Mutations in a nanobody designed against a HigA family antidote protein

A protein surface that mixes nonpolar and charged groups poses a double problem: a binder must cover the former while leaving the latter either solvated or paired. The site considered here, formed by helices and neighbouring loops of a HigA family addiction module antidote protein from Acidobacteriota, was a surface of this kind.

Target sequence: MLFNPSHPGEVLKDYLGDMTVKEAARRLGVTRSNLSRILNGRAGISAAMSMRLAKAMPYTSPEFWLKMQLNYDLSKAQKSRQPKIKPFPARPHKELASASI

Starting nanobody (VHH) sequence: QVQLQESGGGLVQAGGSLRLSCAASGSISGFNVMGWYRQAPGKQRELVAAINQIGRAIYANSVKGRFTISRDNAANTVYLQMNSLKPEDTAVYYCNVFQQVSPHGFVDYWGQGTQVTVSS

A model of the two together, with the target as the first chain:
Amino acid sequence: MLFNPSHPGEVLKDYLGDMTVKEAARRLGVTRSNLSRILNGRAGISAAMSMRLAKAMPYTSPEFWLKMQLNYDLSKAQKSRQPKIKPFPARPHKELASASI
Amino acid sequence: QVQLQESGGGLVQAGGSLRLSCAASGSISGFNVMGWYRQAPGKQRELVAAINQIGRAIYANSVKGRFTISRDNAANTVYLQMNSLKPEDTAVYYCNVFQQVSPHGFVDYWGQGTQVTVSS
């Protein structure tokens, strides 16, 4: 069965199980507020957070969390009401932008 | 339930280029991330690049500016254009599809890998 992508925070909440937000934040070395925003879907998982999560839960990897975030970002954009936008006029090719993990 | 077929690997001189392709078939989710990993002898498998269906991509620092990931959504095919190749890029390159299979469960599917060898 195919599912709409979950926010990474919802998945993280499941992985934390019974651990309190306060204790999880302490173990991750982040503020309780920062972690709470992620768990409630108000913030995404950054590269720095993905590294911390993978250390805390070695069964996972930084790439697991980052790919989950990448997958969710598409779903969020597709669910938003899309304005009507005309294509730009054709223009010469430029080097593509890239990002690091 | 997802089958991946890589192609395009081979032997190339330093400074050269290669283009890898990987076609995915089977139970492909409408929301997925396709990508490439690599594993050199004696090293852990590492992410090279990943791309979602609207073209947003992430890259390993070691390949940024030299490699470009792209995809053809209609063909469920991902590509890796590798330019300015270095001997340290020598590795087995694995195609990857990452997708959700349950409310909180995710799975990685892997190809068999294709060898890329960069001679000095």

All structures were predicted by computer, and all outcomes were calculated from their interfaces rather than measured. Residues were numbered sequentially along each chain, not by an antibody scheme. The starting nanobody, which the model could not place reliably on the target, served as the first running best.

Step 1. The binder mutations R56K in CDR2 and F106T in CDR3 together decreased predicted affinity. The first kept a positive charge but gave up the guanidinium group, and the second exchanged an aromatic ring for a small polar side chain. Neither design had a dependable pose, so contacts could not explain the result, and the pair was dropped.

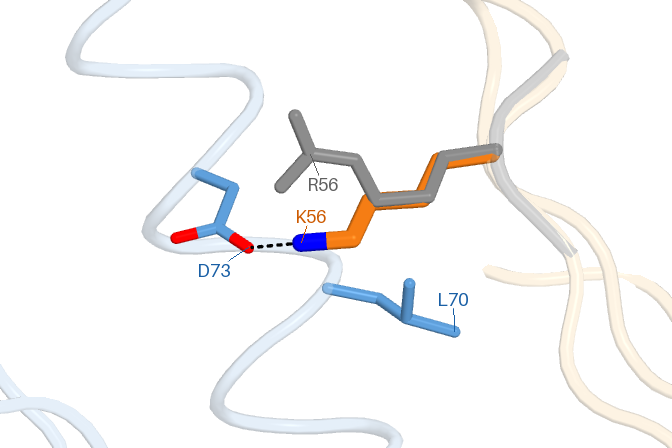
R56K near target Leu70 and Asp73, with the old binder laid onto the new pose; in the close-ups, the old side chain is gray, the new one orange and target residues blue. Only one of the repeated predictions is pictured each time, with dashes for its possible hydrogen bonds; the discussion ignores those that don't recur across predictions.

Step 2. F31G in CDR1, combined with F106S in CDR3, came out behind in the prediction. Removing both phenyl rings may have cost useful nonpolar surface, but the placement remained uncertain and neither mutation was tested alone. The starting design stayed the running best.

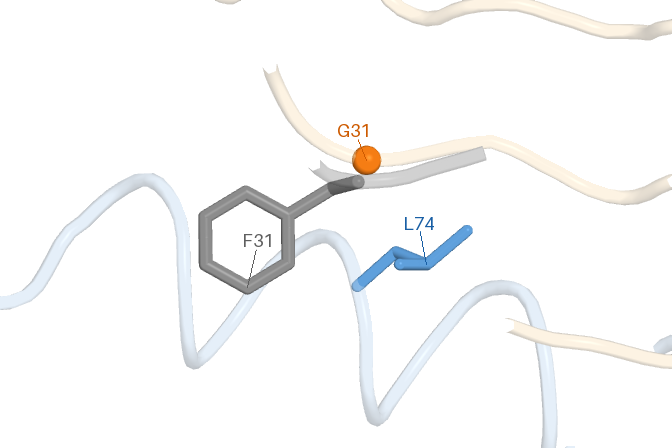
F31G near target Leu74, with the old binder laid onto the new pose.

Step 3. For V101I in CDR3, the predicted effect was negative. The mutation lengthened a branched hydrophobic side chain by one carbon. With no trustworthy pose before or after, the decline had no structural explanation, and the variant was set aside.

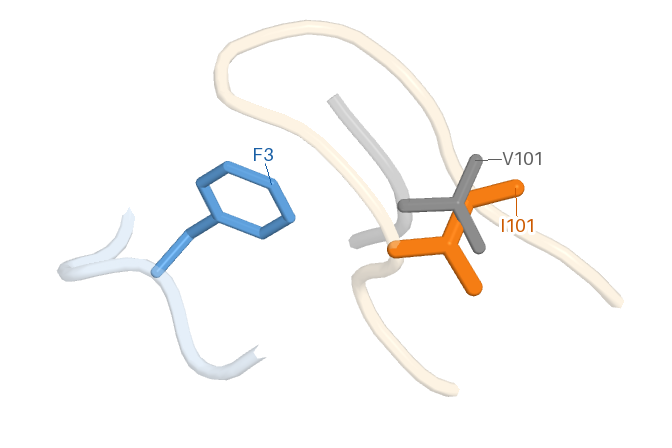
V101I, shown with target Phe3.

Step 4. With S29F and F31I, both in CDR1, the nanobody was less likely to bind, by the model. The pair in effect moved an aromatic ring earlier in the loop and left an aliphatic residue behind. The binding geometry was still unresolved and offered no reason for the result, and the running best did not change.

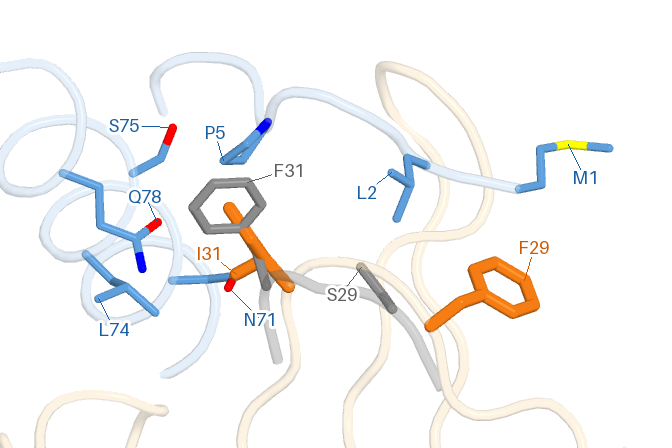
F31I and S29F, shown with target Met1, Leu2, Pro5, Asn71, Leu74, Ser75 and Gln78.

Step 5. I54V in CDR2 increased predicted affinity. The nanobody now adopted a well-defined pose, in which its Val54 rested against target Leu74. Valine retained the branched, nonpolar character of isoleucine with one carbon fewer, and may have fitted more easily beside the leucine, although Ile54 had no reliable contacts for comparison. The mutation was carried forward in the new running best.

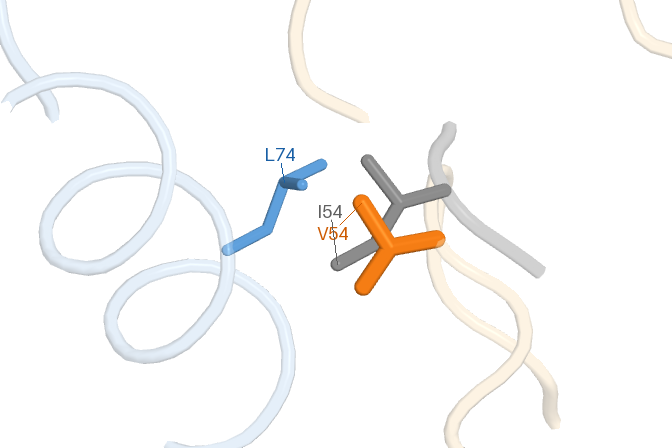
I54V, shown with target Leu74.

Step 6. S102G in CDR3 left predicted affinity essentially unchanged. Binder Ser102 only grazed target Phe3, and glycine did the same, which suggested that the serine hydroxyl contributed little at this edge of the interface. Serine was retained.

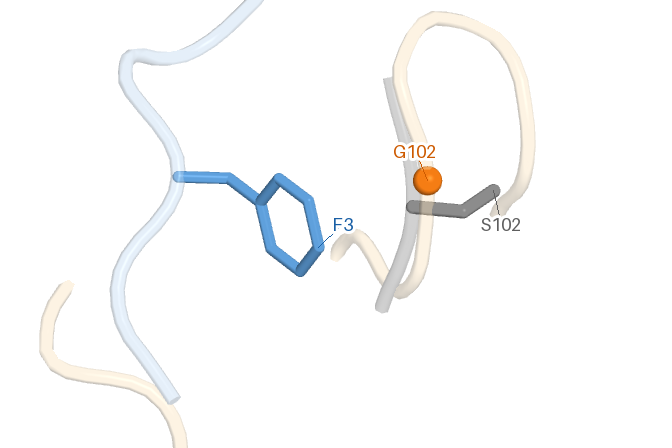
S102G, shown with target Phe3.

Step 7. F31I, made alone on the I54V design, came out behind in the prediction. Binder Phe31 had lain against target Pro5, Leu74, Ser75 and Gln78, whereas the isoleucine variant could not be placed with confidence. In this background, the broad ring may have been needed to span the target's N-terminal segment and the region around Leu74. The running best kept Phe31.

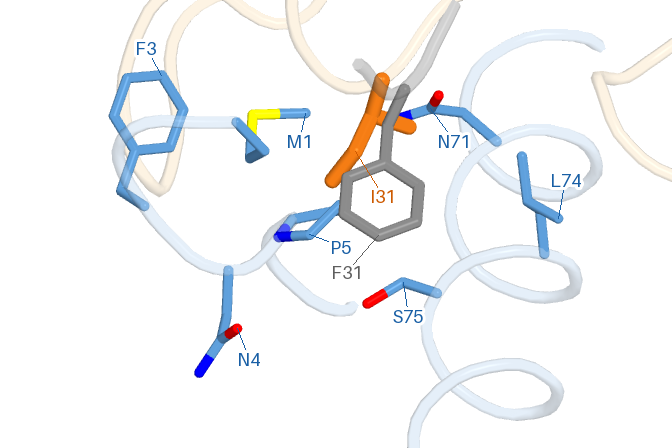
F31I with target Met1, Phe3, Asn4, Pro5, Asn71, Leu74 and Ser75, the variant laid onto the earlier design's pose.

Step 8. G30R in CDR1 and G105R in CDR3 came out about level with the running best in the prediction. Binder position 30 brushed target Met1 with either residue, and position 105 had no consistent partner. Elsewhere, binder Ala50 gained packing against target Lys67, and binder Phe31 lost target Gln78. The backbone hydrogen bond to target Ser6 passed from binder Pro103 to His104, which also gained a hydrogen bond to target Glu10 and lost packing against target Val11. These shifts may have offset one another, and the pair was not adopted.

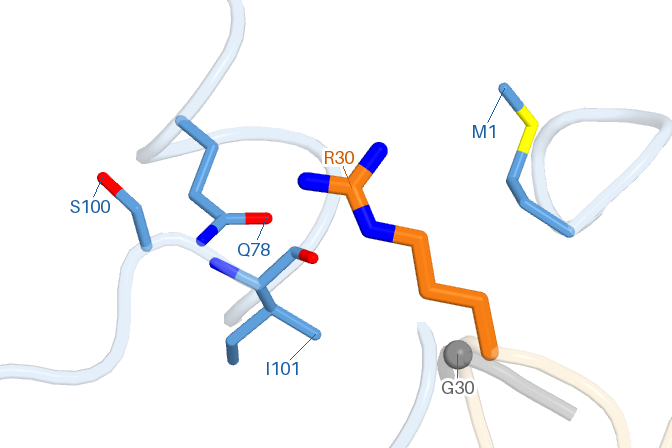
G30R, shown with target Met1, Gln78, Ser100 and Ile101.

Step 9. The predicted effect of S29Y in CDR1 was negative. Binder Ser29 had made only glancing contact with target Met1, and with tyrosine the pose became uncertain. A bulky ring might have disturbed the loop, but so slight a contact did not establish a cause. Serine stayed.

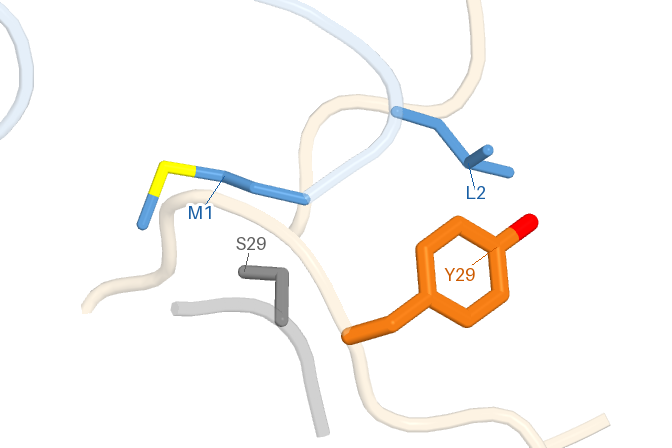
S29Y, shown with target Met1 and Leu2.

Step 10. G30R and V101I together made the nanobody more likely to bind, by the model. Binder position 30 lost its faint contact with target Met1, while position 101, previously without a regular partner, just reached target Phe3. These marginal changes did not account for the gain, and an indirect effect on loop shape was possible. Both mutations had appeared before without benefit, in other sequence contexts, so neither could be credited alone. Both joined I54V in the running best.

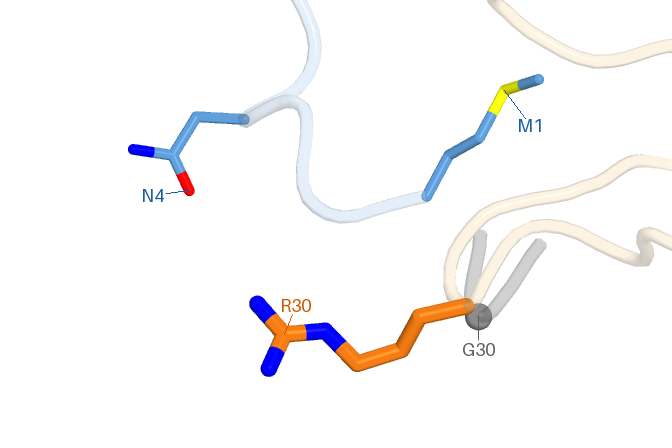
G30R, shown with target Met1 and Asn4.

Step 11. A50S in CDR2 with F106I in CDR3 sharply decreased predicted affinity. Binder Ala50 had lightly touched target Leu70, and binder Phe106 had packed against target Met68; the variant had no reliable pose. Aromatic rings pair well with methionine, so losing the ring was a plausible cause, but so was placing a hydroxyl beside leucine. Both mutations were discarded.

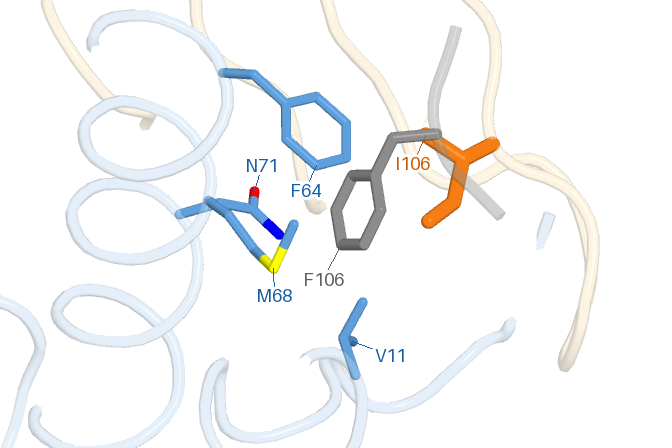
F106I with target Val11, Phe64, Met68 and Asn71, the variant laid onto the earlier design's pose.

Step 12. The CDR3 pair F98E and I101M came out far behind in the prediction. Binder Phe98 had sat against target Phe64, Lys67 and Met68, while binder Ile101 merely skimmed target Phe3. After mutation, the model no longer settled on a placement. A carboxylate probably suited this largely nonpolar patch poorly despite the nearby lysine, although the effect of I101M could not be separated. Neither was kept.

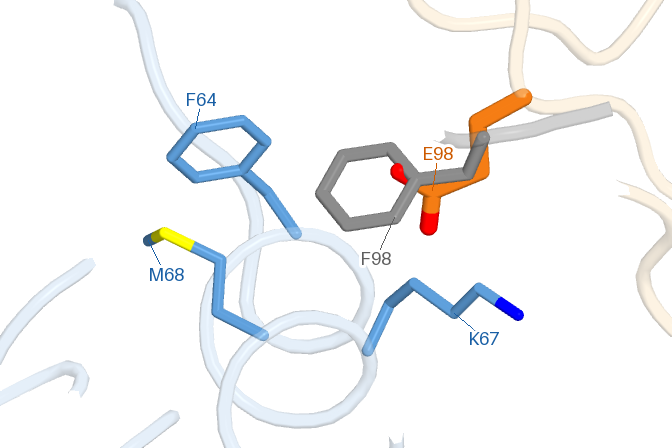
F98E, shown with target Phe64, Lys67 and Met68.

Step 13. R56Y in CDR2 had a strongly negative predicted effect. Binder Arg56 had packed against target Leu70 and Asp73 and formed a salt bridge with the aspartate. Tyrosine offered a packing surface but no positive charge, and the pose became unreliable. This single mutation suggested that the charge or flexible reach of arginine mattered here, and Arg56 was retained.

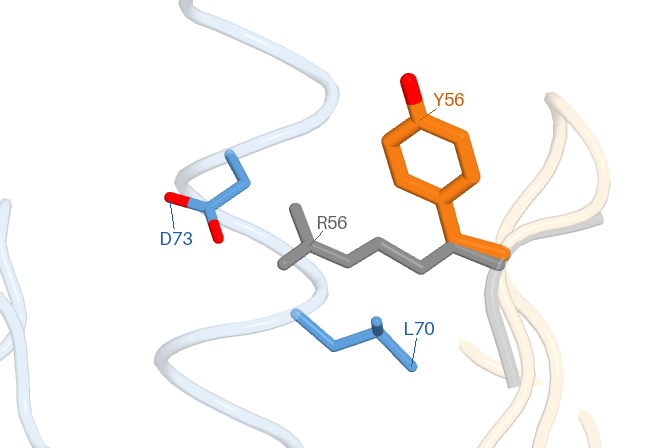
R56Y, shown with target Leu70 and Asp73.

Step 14. F31I, now made on the design carrying G30R, I54V and V101I, greatly increased predicted affinity. Binder Ile31 kept the packing against target Pro5 and Leu74 and gave up the contact that Phe31 had made with target Gln78. A compact aliphatic side chain plausibly suited the proline and leucine, but the contacts did not explain the size of the gain. The same mutation had been unfavorable in step 7, so its effect evidently depended on G30R, V101I or both. It was carried forward.

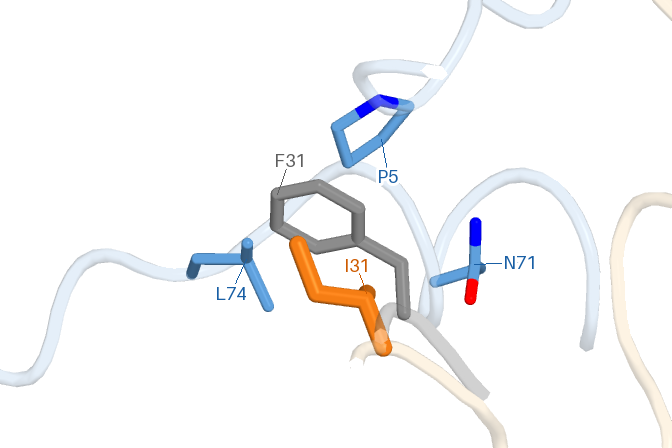
F31I near target Pro5, Asn71 and Leu74, with the old binder laid onto the new pose.

Step 15. N32Y in CDR1 left the nanobody much less likely to bind, by the model. Binder Asn32 had scarcely contacted target Asn71, and the tyrosine variant lacked a dependable pose. The larger residue may have crowded the interface or displaced its binder neighbours Ile31 and Val33, though the contacts did not show this. Asparagine was kept.

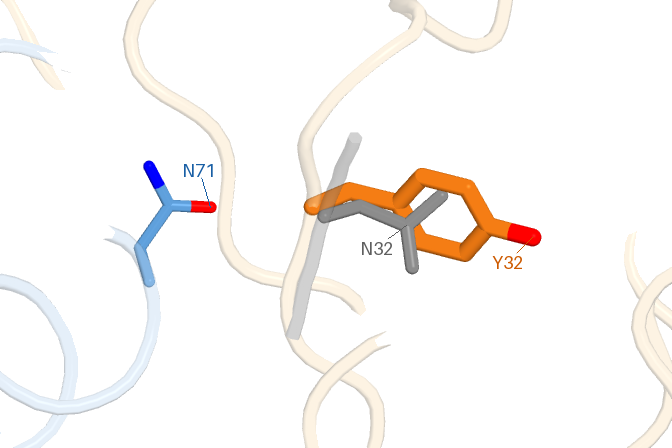
N32Y with target Asn71, the variant laid onto the earlier design's pose.

Step 16. With F98W and S102E in CDR3, predicted affinity decreased steeply. Binder Phe98 had been seated on target Phe64, Lys67 and Met68, with binder Ser102 at the fringe of target Phe3; the variant could not be positioned reliably. The indole may have been too large for the patch, or the new charge may have been unwelcome near Phe3. The step did not distinguish these possibilities, and the pair was rejected.

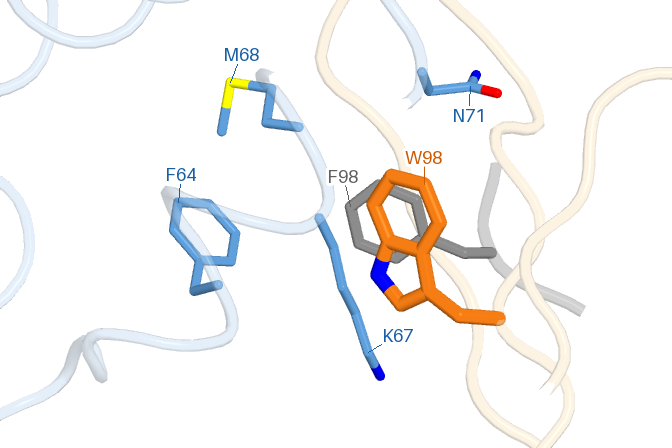
F98W, shown with target Phe64, Lys67, Met68 and Asn71.

The best design overall was that of step 14, carrying G30R, F31I, I54V and V101I. It came out far ahead of the starting nanobody in the prediction and had a confidently modelled interface.

Final sequence: QVQLQESGGGLVQAGGSLRLSCAASGSISRINVMGWYRQAPGKQRELVAAINQVGRAIYANSVKGRFTISRDNAANTVYLQMNSLKPEDTAVYYCNVFQQISPHGFVDYWGQGTQVTVSS

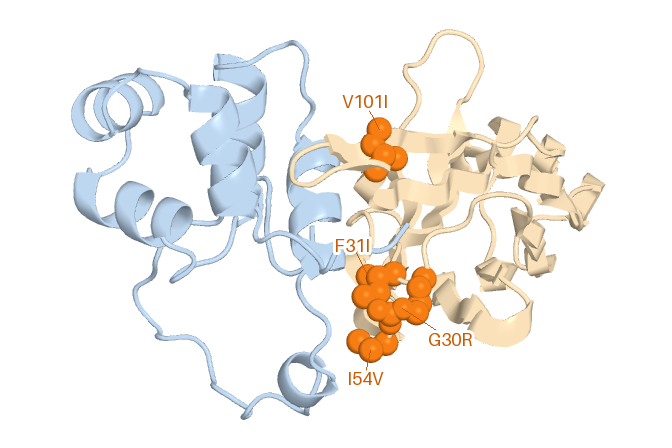
The whole final complex, with the target pale blue, the binder pale orange and the side chains that differ from the start as orange spheres.

The predictions favored a binder that covered the target's exposed hydrophobic residues with closely sized side chains. Compact aliphatic residues suited target Leu74, which was met by binder Val54 and Ile31, the latter also reaching target Pro5. Isoleucine was preferred at position 31 only once binder Arg30 and Ile101 were present. Binder Val33 and Ile58 covered target Leu70, while phenylalanines at binder positions 98 and 106 covered target Met68, with Phe98 extending to target Phe64 and Lys67. Every variant that replaced either ring fell behind, although each also carried a second mutation.

Around this core, the favored design supplied partners for the target's polar groups. Binder Arg56 paired with target Asp73, and target Lys67 received a salt bridge from binder Asp108 and hydrogen bonds from binder Tyr37 and Asn96. Binder Asn52 hydrogen-bonded to the target backbone at Leu70 and Asp73, binder Gln100 and the Pro103 backbone engaged target Ser6, and binder His104 lay against target Glu10, Val11 and Asp14. Of these binder positions only 56 was varied, so support for the others came from the modelled structure alone.

Overall, the predictions favored keeping arginine at binder position 56, phenylalanine at 98 and 106, and branched nonpolar residues at 31 and 54 alongside Arg30 and Ile101. They argued against tyrosine at the lightly contacting positions 29 and 32 and, less directly, against a negative charge or a larger ring at 98.